# Nanobody mutations at a helical face of a Caloramator sensory transduction regulator

A phenylalanine sits among the helices of the Caloramator sensory transduction regulator, forming a small hydrophobic patch with a leucine and a methionine beside a run of acidic side chains. This surface is the target of a 113-residue nanobody. All structures and binding outcomes here come from computation, not experiment.

Target sequence: MEIDAKALVLMKRENGVLQEELGSYEIEEGLNLVYKAYVEDGKVYLFLTTKDDVTDEEFTQIYDMYDIEKYSQMGYKVEEIDDEYNPMWCVELDFVDDHEEMQERLNDVILFHNDEMNRIYEEIR

Starting nanobody: DVQLQASGGGSVQAGGSLRLSCVASQNIDSLAIVGWYRQVPGSQRERVALILFNGIIYAGSVEGRFTISRDNAKNSIYLQMNNLKPEDSAVYYCRAKRKDSYWGQGTQVTVSS

A model of the two together, with the target as the first chain:
């Protein structure tokens, strides 16, 4: 039984150092696309990437096709992360103490990312 | 604030159908997320169906049996539930989100064997 395989743990980070666990949240789908996540200064930083290594051509195609503007419609900031081997995005959310609300916000973002990656892969692979 | 009013719940025998409705107090055209969730007492609320921009996502347990839709002209979100099973019994909540989430007050669905 892989109980932790479906959970995303948010750790508090101060000055680059992880401190205590702030919560553990069930992620319905797409947890394998999460590279890392932490909370700093009341903000969740959620790093999302691809499921596998991509070619140089795919790298460019994925960034071009990814509908980054949808994040602002959900009320979130997003940044493309340069200097990584595979495409990567950092989504910034407010951290909220309400466990159910925090979990729903995390799932909203990860589900969007998973759906977007599936759409793109269907087109380019 | 967006207020959501859920309705359409009730009691049915297994194999039956129900249609849930959720009416919003304001225009829902620009909402990023609309959906239906359900909760059994003592458990966490679970996602049933979601419209996420142009995508529709179903929980695996309801795929093929439930259909989510929205009617922007009526500010309404619907859940058509077919081939209902006892395990579908729950309080069903509608949800709408721009930045914040807004939740309906729930409508009880009870499926008897």
């Amino acid at each position: 039984m892989e109980i932790d395989a479906k959970a995303l743990v948010l750790m508090k980070r101060e000055n680059g150092v992880l401190q205590e666990e702030l919560g553990s949240y069930e992620i319905e789908e797409g947890l394998n696309l999460v590279y890392k996540a932490y909370v700093e200064d009341g903000k969740v930083y959620l790093f999302l990437t691809t499921k596998d290594d991509v070619t140089d051509e795919e790298f460019t195609q994925i960034y071009d096709m990814y509908d980054i503007e949808k994040y602002s419609q959900m009320g979130y900031k997003v940044e493309e992360i340069d200097d990584e081997y595979n495409p990567m995005w950092c989504v910034e959310l407010d951290f909220v103490d309400d466990h159910e609300e925090m979990q729903e916000r995390l799932n909203d973002v990860i589900l969007f990312h998973n759906d977007e990656m599936n759409r793109i892969y269907e087109e380019i692979r | 604030d967006v207020q959501l009013q859920a309705s359409g719940g009730g009691s049915v025998q297994a194999g039956g159908s129900l249609r849930l409705s959720c009416v919003a107090s304001q225009n829902i055209d620009s909402l990023a997320i609309v959906g239906w969730y359900r909760q059994v007492p003592g458990s966490q609320r679970e996602r049933v169906a979601l419209i996420l921009f142009n995508g529709i996502i179903y929980a695996g347990s309801v795929e093929g049996r439930f259909t989510i839709s929205r009617d922007n002209a009526k500010n309404s979100i619907y859940l058509q539930m077919n081939n209902l099973k006892p395990e579908d019994s729950a309080v069903y909540y509608c949800r709408a989100k721009r930045k914040d989430s807004y939740w309906g007050q729930g409508t009880q669905v009870t499926v008897s064997s």

Numbering is sequential along each chain and follows no antibody scheme. In the starting model, the binder's CDR2 loop covers target Met74, Leu111 and Phe112, while CDR3 and the framework meet target Glu100, Glu104, Arg105 and Asp108. Each mutant is built on, and compared with, the best design so far, called the parent.

## 1. L52S

Binder Leu52, in CDR2, rests against target Leu111 and Phe112. With serine in its place, the modelled interaction gets much weaker, and the starting design remains the parent. The mutant cannot be placed reliably on the target. A small polar side chain probably leaves the hydrophobic patch poorly covered.

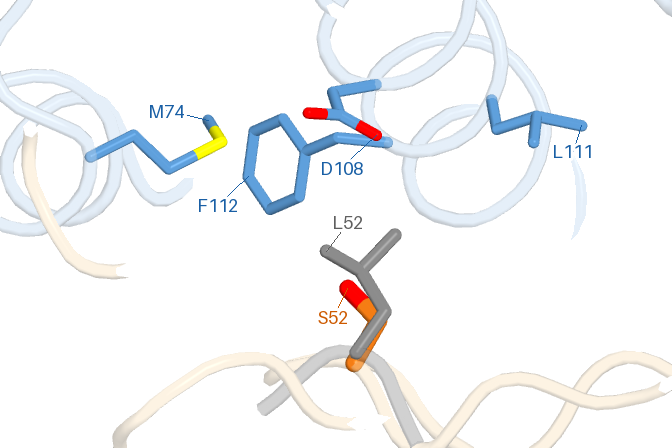
L52S overlaid on the parent's pose near target Met74, Asp108, Leu111 and Phe112, with the old side chain gray, the new one orange and target residues blue. Throughout, dashed lines are the polar contacts of just the one model drawn; the text counts only contacts that most of the models share.

## 2. L50H

Histidine replaces binder Leu50, a CDR2 residue that only grazes target Leu111. The modelled interaction weakens sharply, and the mutation is dropped. No dependable pose emerges, and so slight a contact does not explain the loss. Leucine may instead support the shape of CDR2.

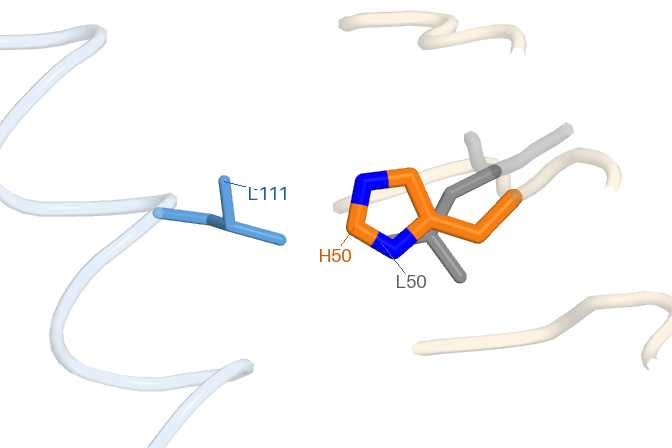
L50H beside target Leu111.

## 3. I57H

Binder Ile57, also in CDR2 and in marginal contact with target Leu111, becomes histidine. The modelled interaction gets much stronger, making this mutant the parent.

His57 lies against target Leu111 and hydrogen-bonds to Asp115. Elsewhere, binder Lys97 gains a hydrogen bond to the target's Met74 backbone, while binder Ala32 and Arg47 lose their packing against target Met74 and Leu111, respectively. Histidine plausibly suits this border between nonpolar and acidic surface because its ring offers both a flat face and a hydrogen-bond donor.

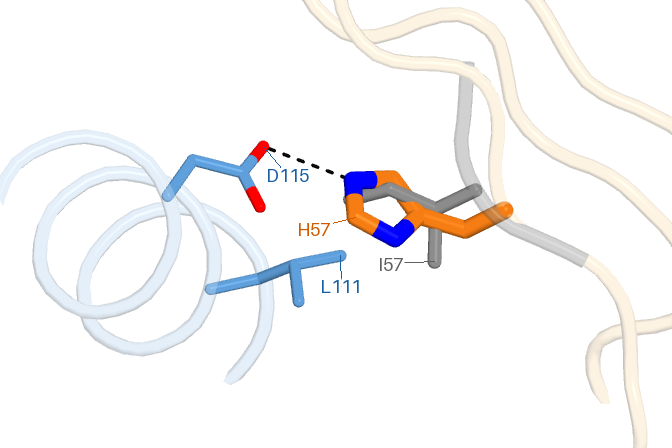
I57H with target Leu111 and Asp115.

## 4. L52D/G55R

In CDR2, aspartate replaces Leu52, which covers target Leu111 and Phe112, and arginine replaces Gly55, which just reaches target Asp115. The result is a far weaker modelled interaction, and neither mutation is kept.

Binder Asp52 sits near the like charge of target Asp115. Binder Arg55 contacts Asp115 and forms a salt bridge with target Glu116, but also approaches target Arg119. Lost hydrophobic packing and repulsion at either position could all contribute.

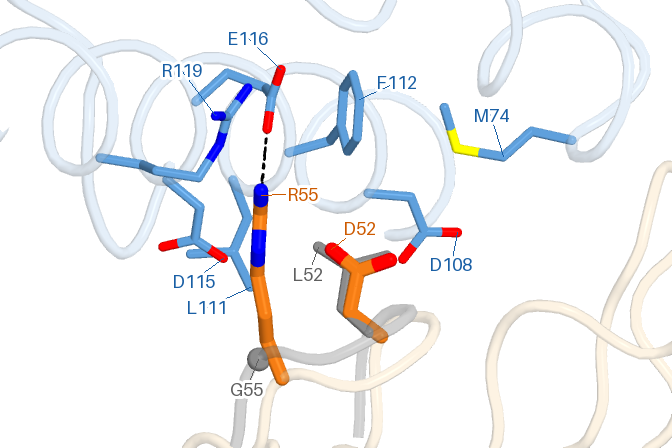
L52D/G55R with target residues including Leu111, Phe112, Asp115, Glu116 and Arg119.

## 5. I33F

Binder Ile33, in CDR1, leans on target Asp108 and is changed to phenylalanine. The modelled interaction becomes much weaker, so isoleucine stays. The ring keeps the Asp108 contact and also reaches target Met74, which does not account for the loss. It may be too bulky for this position.

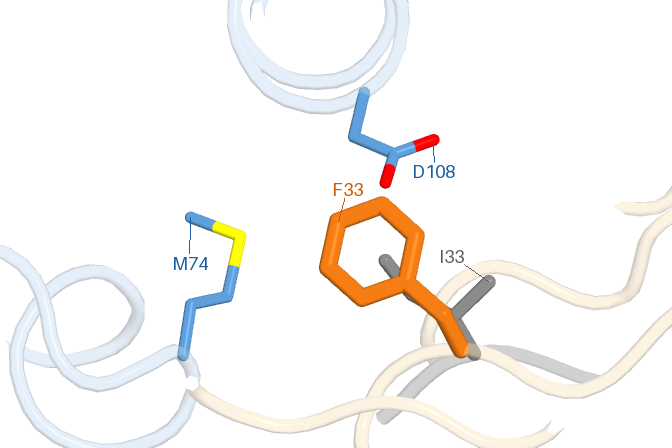
I33F with target Met74 and Asp108.

## 6. K97V

Valine replaces binder Lys97, a CDR3 residue that hydrogen-bonds to target Tyr76 and the Met74 backbone. The modelled interaction is essentially unchanged, and the parent is retained.

Val97 only brushes target Met74 and Asp108, while binder Ser101 gains a hydrogen bond to target Glu101. Either the lysine's bonds add little, or the new bond offsets their loss.

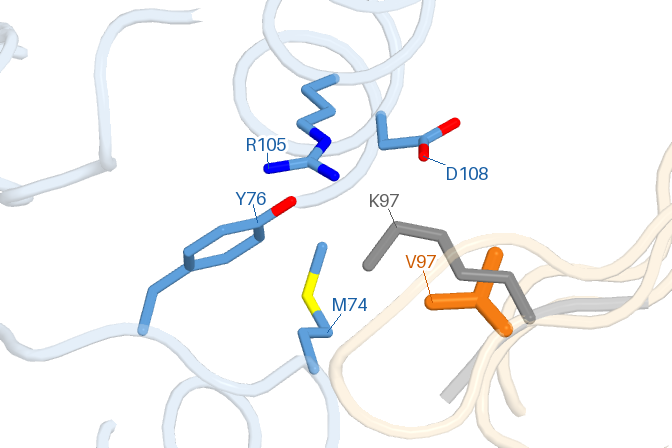
K97V among target Met74, Tyr76, Arg105 and Asp108.

## 7. G55V

Binder Gly55, the CDR2 residue skimming target Asp115, becomes valine. This strengthens the modelled interaction, and G55V joins I57H in the parent.

Val55 packs against Asp115, and binder Gln44 in the framework gains a hydrogen bond to target Gln103. A compact side chain probably fills space that glycine leaves empty, without adding charge near the target's Asp115, Glu116 and Arg119.

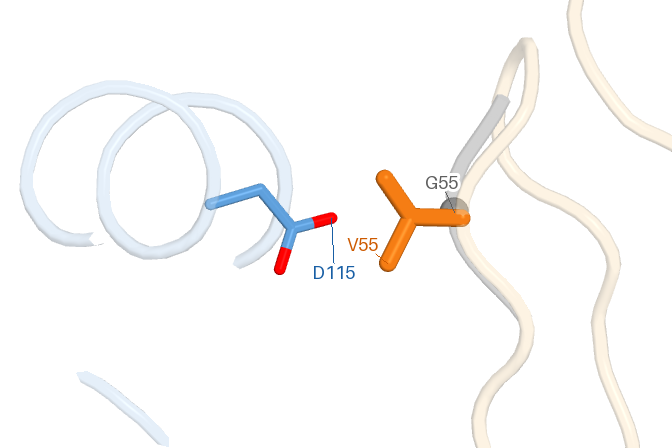
G55V beside target Asp115.

## 8. H57K/R98Y

Lysine replaces binder His57, the partner of target Leu111 and Asp115, and tyrosine replaces CDR3 Arg98, which lightly contacts target Gln73 and Met74. The modelled interaction gets weaker, and the pair is discarded.

Lys57 still meets Leu111 and forms a salt bridge with Asp115, while Tyr98 rests on Gln73. However, binder Arg95 trades its salt bridge with target Glu104 for one with Glu101, and binder Lys97 comes near the positive target Arg105. These shifts may outweigh the local gains, though neither mutation can be blamed alone.

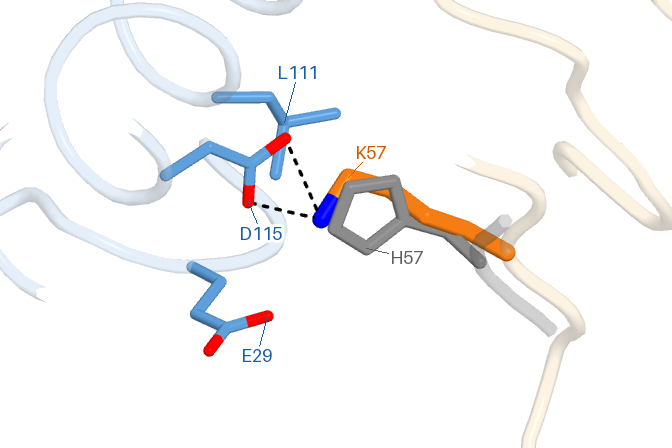
H57K with target Glu29, Leu111 and Asp115.

## 9. K97W/K99G

Two CDR3 lysines change, to tryptophan and glycine. In the parent, Lys97 hydrogen-bonds to the target's Met74 backbone and touches Tyr76, while Lys99 lies against target Gly75. A stronger modelled interaction follows, and both mutations are carried forward.

Trp97 keeps the backbone bond and packs against target Tyr76 and Arg105, whereas Gly99 hardly reaches Arg105. Binder Ser101 gains a hydrogen bond to target Glu101, although binder Asp100 nears that same negative charge and binder Gln44 loses its bond to target Gln103. The broad indole ring may supply the gain, but removing positive charge near Arg105 or freeing the loop with glycine could also help.

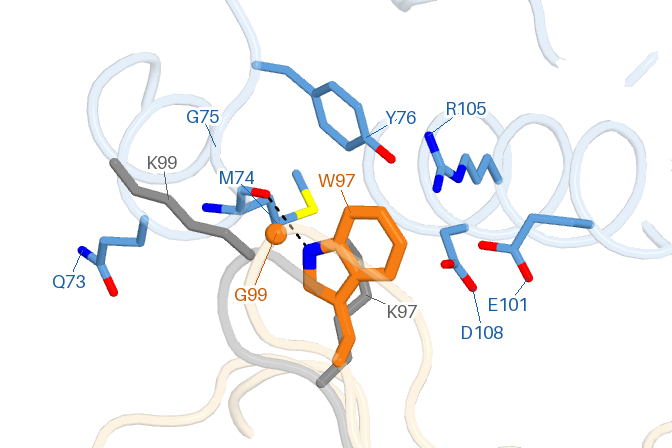
K97W/K99G with target residues including Met74, Gly75, Tyr76 and Arg105.

## 10. R95E

Binder Arg95, in CDR3, lies along target Glu104 and forms salt bridges with it and Asp108. Glutamate here makes the modelled interaction far weaker, and the parent stands. The model finds no trustworthy pose, probably because the charge reversal turns attraction to the acidic helix into repulsion.

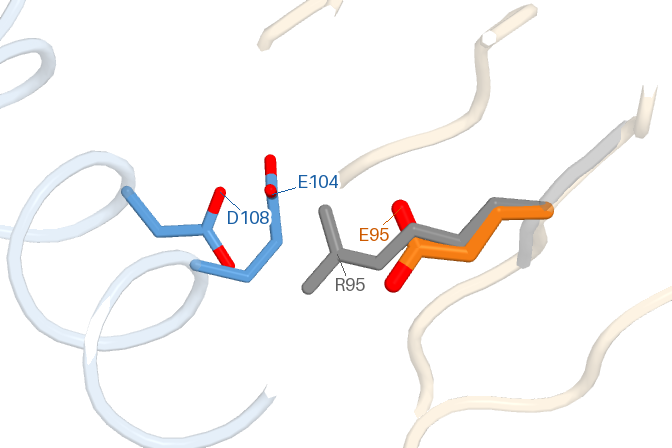
R95E overlaid on the parent's pose, with target Glu104 and Asp108.

## 11. S101Y

Tyrosine replaces binder Ser101, the CDR3 residue hydrogen-bonded to target Glu101. The modelled interaction weakens, so serine is kept.

Tyr101 contacts target Glu101, Glu104 and Arg105, and hydrogen-bonds to Asp108 and the backbone of Glu104 and Arg105. Binder Trp97 gains contact with target Met74, but binder Arg95 no longer packs against Glu104. The ring may crowd Arg95, a reminder that added contacts need not improve a prediction.

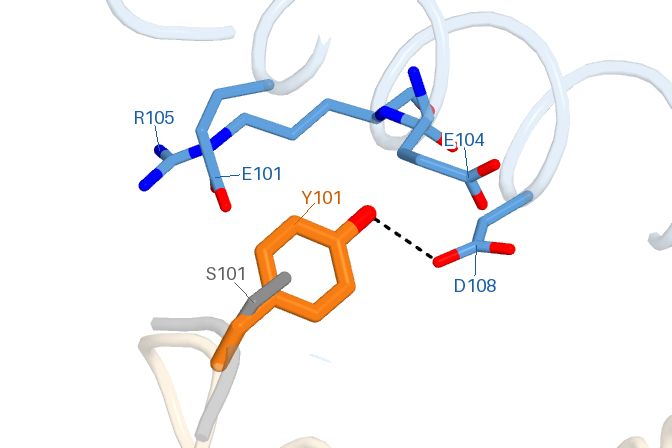
S101Y with target Glu101, Glu104, Arg105 and Asp108.

## 12. V55S/W97L

Binder Val55, resting on target Asp115, becomes serine, and binder Trp97, which engages target Tyr76, Arg105 and the Met74 backbone, becomes leucine. Together they give a weaker modelled interaction and are not retained.

Ser55 hydrogen-bonds to Asp115, and Leu97 packs against Met74 but loses the tryptophan's contacts. Despite new hydrogen bonds elsewhere, binder Arg95 also lets go of target Glu104. Reduced packing at either mutated position, or the disturbance of Arg95, could be responsible.

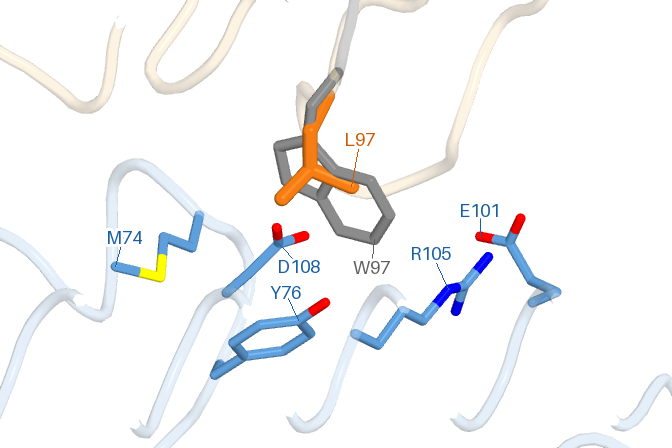
W97L with target Met74, Tyr76, Glu101, Arg105 and Asp108.

## 13. F53Q/R95P

Glutamine replaces CDR2 Phe53, which nestles among target Lys70, Gln73, Met74 and Phe112. Proline replaces binder Arg95, the partner of target Glu104 and Asp108. The modelled interaction gets much weaker, leaving the parent in place.

The mutant's position on the target is uncertain. It gives up both an aromatic ring and a positive charge, and proline may distort the base of CDR3, but these effects cannot be separated.

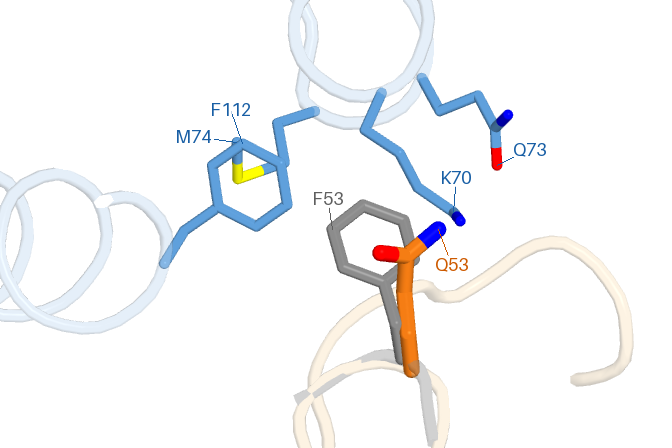
F53Q overlaid on the parent's pose, with target Lys70, Gln73, Met74 and Phe112.

## 14. I33Y/L52F

Binder Ile33, against target Asp108, becomes tyrosine, and binder Leu52, against target Leu111 and Phe112, becomes phenylalanine. The pair weakens the modelled interaction greatly and is set aside.

Tyr33 still touches Asp108, and Phe52 spreads over target Met74, Asp108, Leu111 and Phe112, while binder Arg95 loses its packing against target Glu104. Either ring, or both, may overfill the interface.

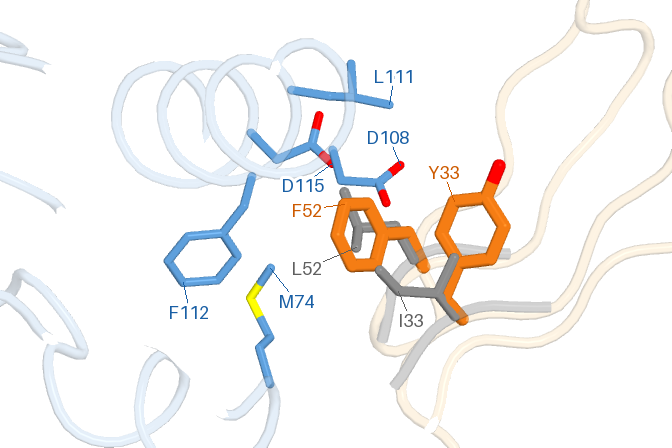
I33Y/L52F with target Met74, Asp108, Leu111, Phe112 and Asp115.

## 15. L52F

Phenylalanine now replaces binder Leu52, over target Leu111 and Phe112, as the only mutation. The modelled interaction is much weaker than the parent's, and leucine stays.

Phe52 keeps both contacts and adds target Asp108, while binder Arg47 meets target Asn107. The contacts alone do not explain the loss. A rigid ring may fit the patch less well than leucine, or shield the Asp108 carboxylate from water. L52F could therefore account for mutant 14, leaving the effect of I33Y unresolved.

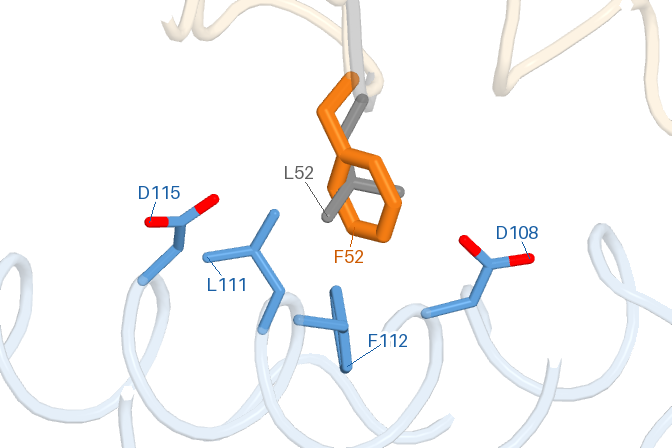
L52F with target Asp108, Leu111, Phe112 and Asp115.

## 16. F53R/R95L

Arginine takes the place of binder Phe53 among target Lys70, Gln73, Met74 and Phe112, and leucine that of binder Arg95 at target Glu104 and Asp108. A large weakening of the modelled interaction results, and the parent is unchanged.

No reliable complex is predicted. Arg53 would bring charge to a largely nonpolar contact near Lys70, and Leu95 cannot form salt bridges, so either mutation could be the cause.

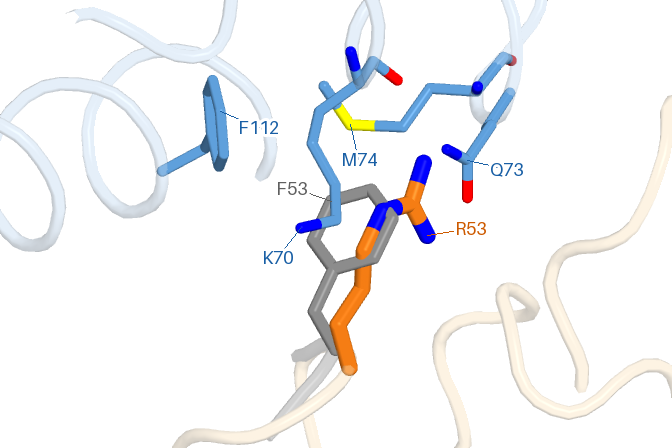
F53R overlaid on the parent's pose, with target Lys70, Gln73, Met74 and Phe112.

## 17. L52F/S101K

Binder Leu52, on target Leu111 and Phe112, becomes phenylalanine, while binder Ser101, bonded to target Glu101, becomes lysine. The modelled interaction gets far weaker, and neither mutation is adopted.

Phe52 contacts target Asp108, Leu111 and Phe112, and Lys101 forms salt bridges with target Glu101 and Glu104. Binder Ile33 loses contact with Asp108, as does binder Trp97 with target Arg105. Since L52F alone causes a large loss, the new salt bridges apparently fail to compensate. The effect of S101K alone is unknown.

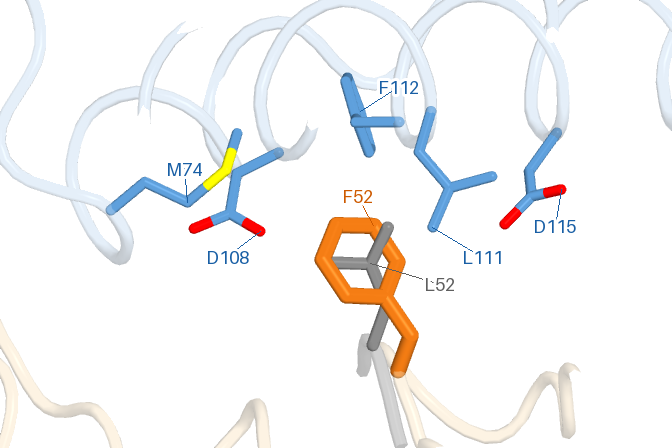
L52F with target Met74, Asp108, Leu111, Phe112 and Asp115.

## The final design and what the predictions favor

The best design is mutant 9, which carries G55V/I57H/K97W/K99G. Its modelled interaction is much stronger than that of the starting nanobody, and its interface is predicted with confidence.

Final nanobody: DVQLQASGGGSVQAGGSLRLSCVASQNIDSLAIVGWYRQVPGSQRERVALILFNVIHYAGSVEGRFTISRDNAKNSIYLQMNNLKPEDSAVYYCRAWRGDSYWGQGTQVTVSS

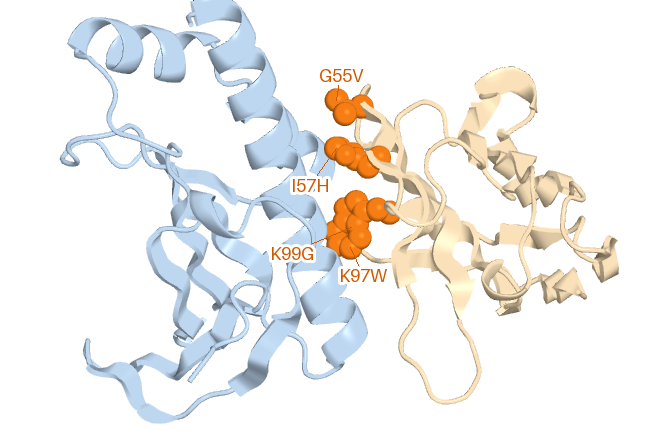
The final complex, with the target pale blue, the binder pale orange and side chains that differ from the start as orange spheres.

The predictions favor a binder that covers the hydrophobic patch closely and meets the acidic helix with a well-placed positive charge. In CDR2, this means a medium-sized aliphatic Leu52 on target Leu111 and Phe112, next to an aromatic Phe53, although Phe53 is never mutated alone. At the patch's edge, compact Val55 packs against target Asp115, and His57 combines packing on target Leu111 with a hydrogen bond to Asp115.

In CDR3, the models favor Arg95 paired with target Glu104 and Asp108, and serine over tyrosine at position 101. Trp97, lying against target Tyr76 and Arg105, is favored in combination with Gly99. Framework Tyr37, Arg45 and Arg47 add polar contacts along the target's acidic helix.

The predictions argue against small polar, acidic or aromatic residues at binder position 52, histidine at 50, phenylalanine at 33 and negative charge at 95. They also discourage changes that loosen binder Arg95 from target Glu104, since every mutant showing that shift has a weaker modelled interaction, whatever contacts it gains elsewhere.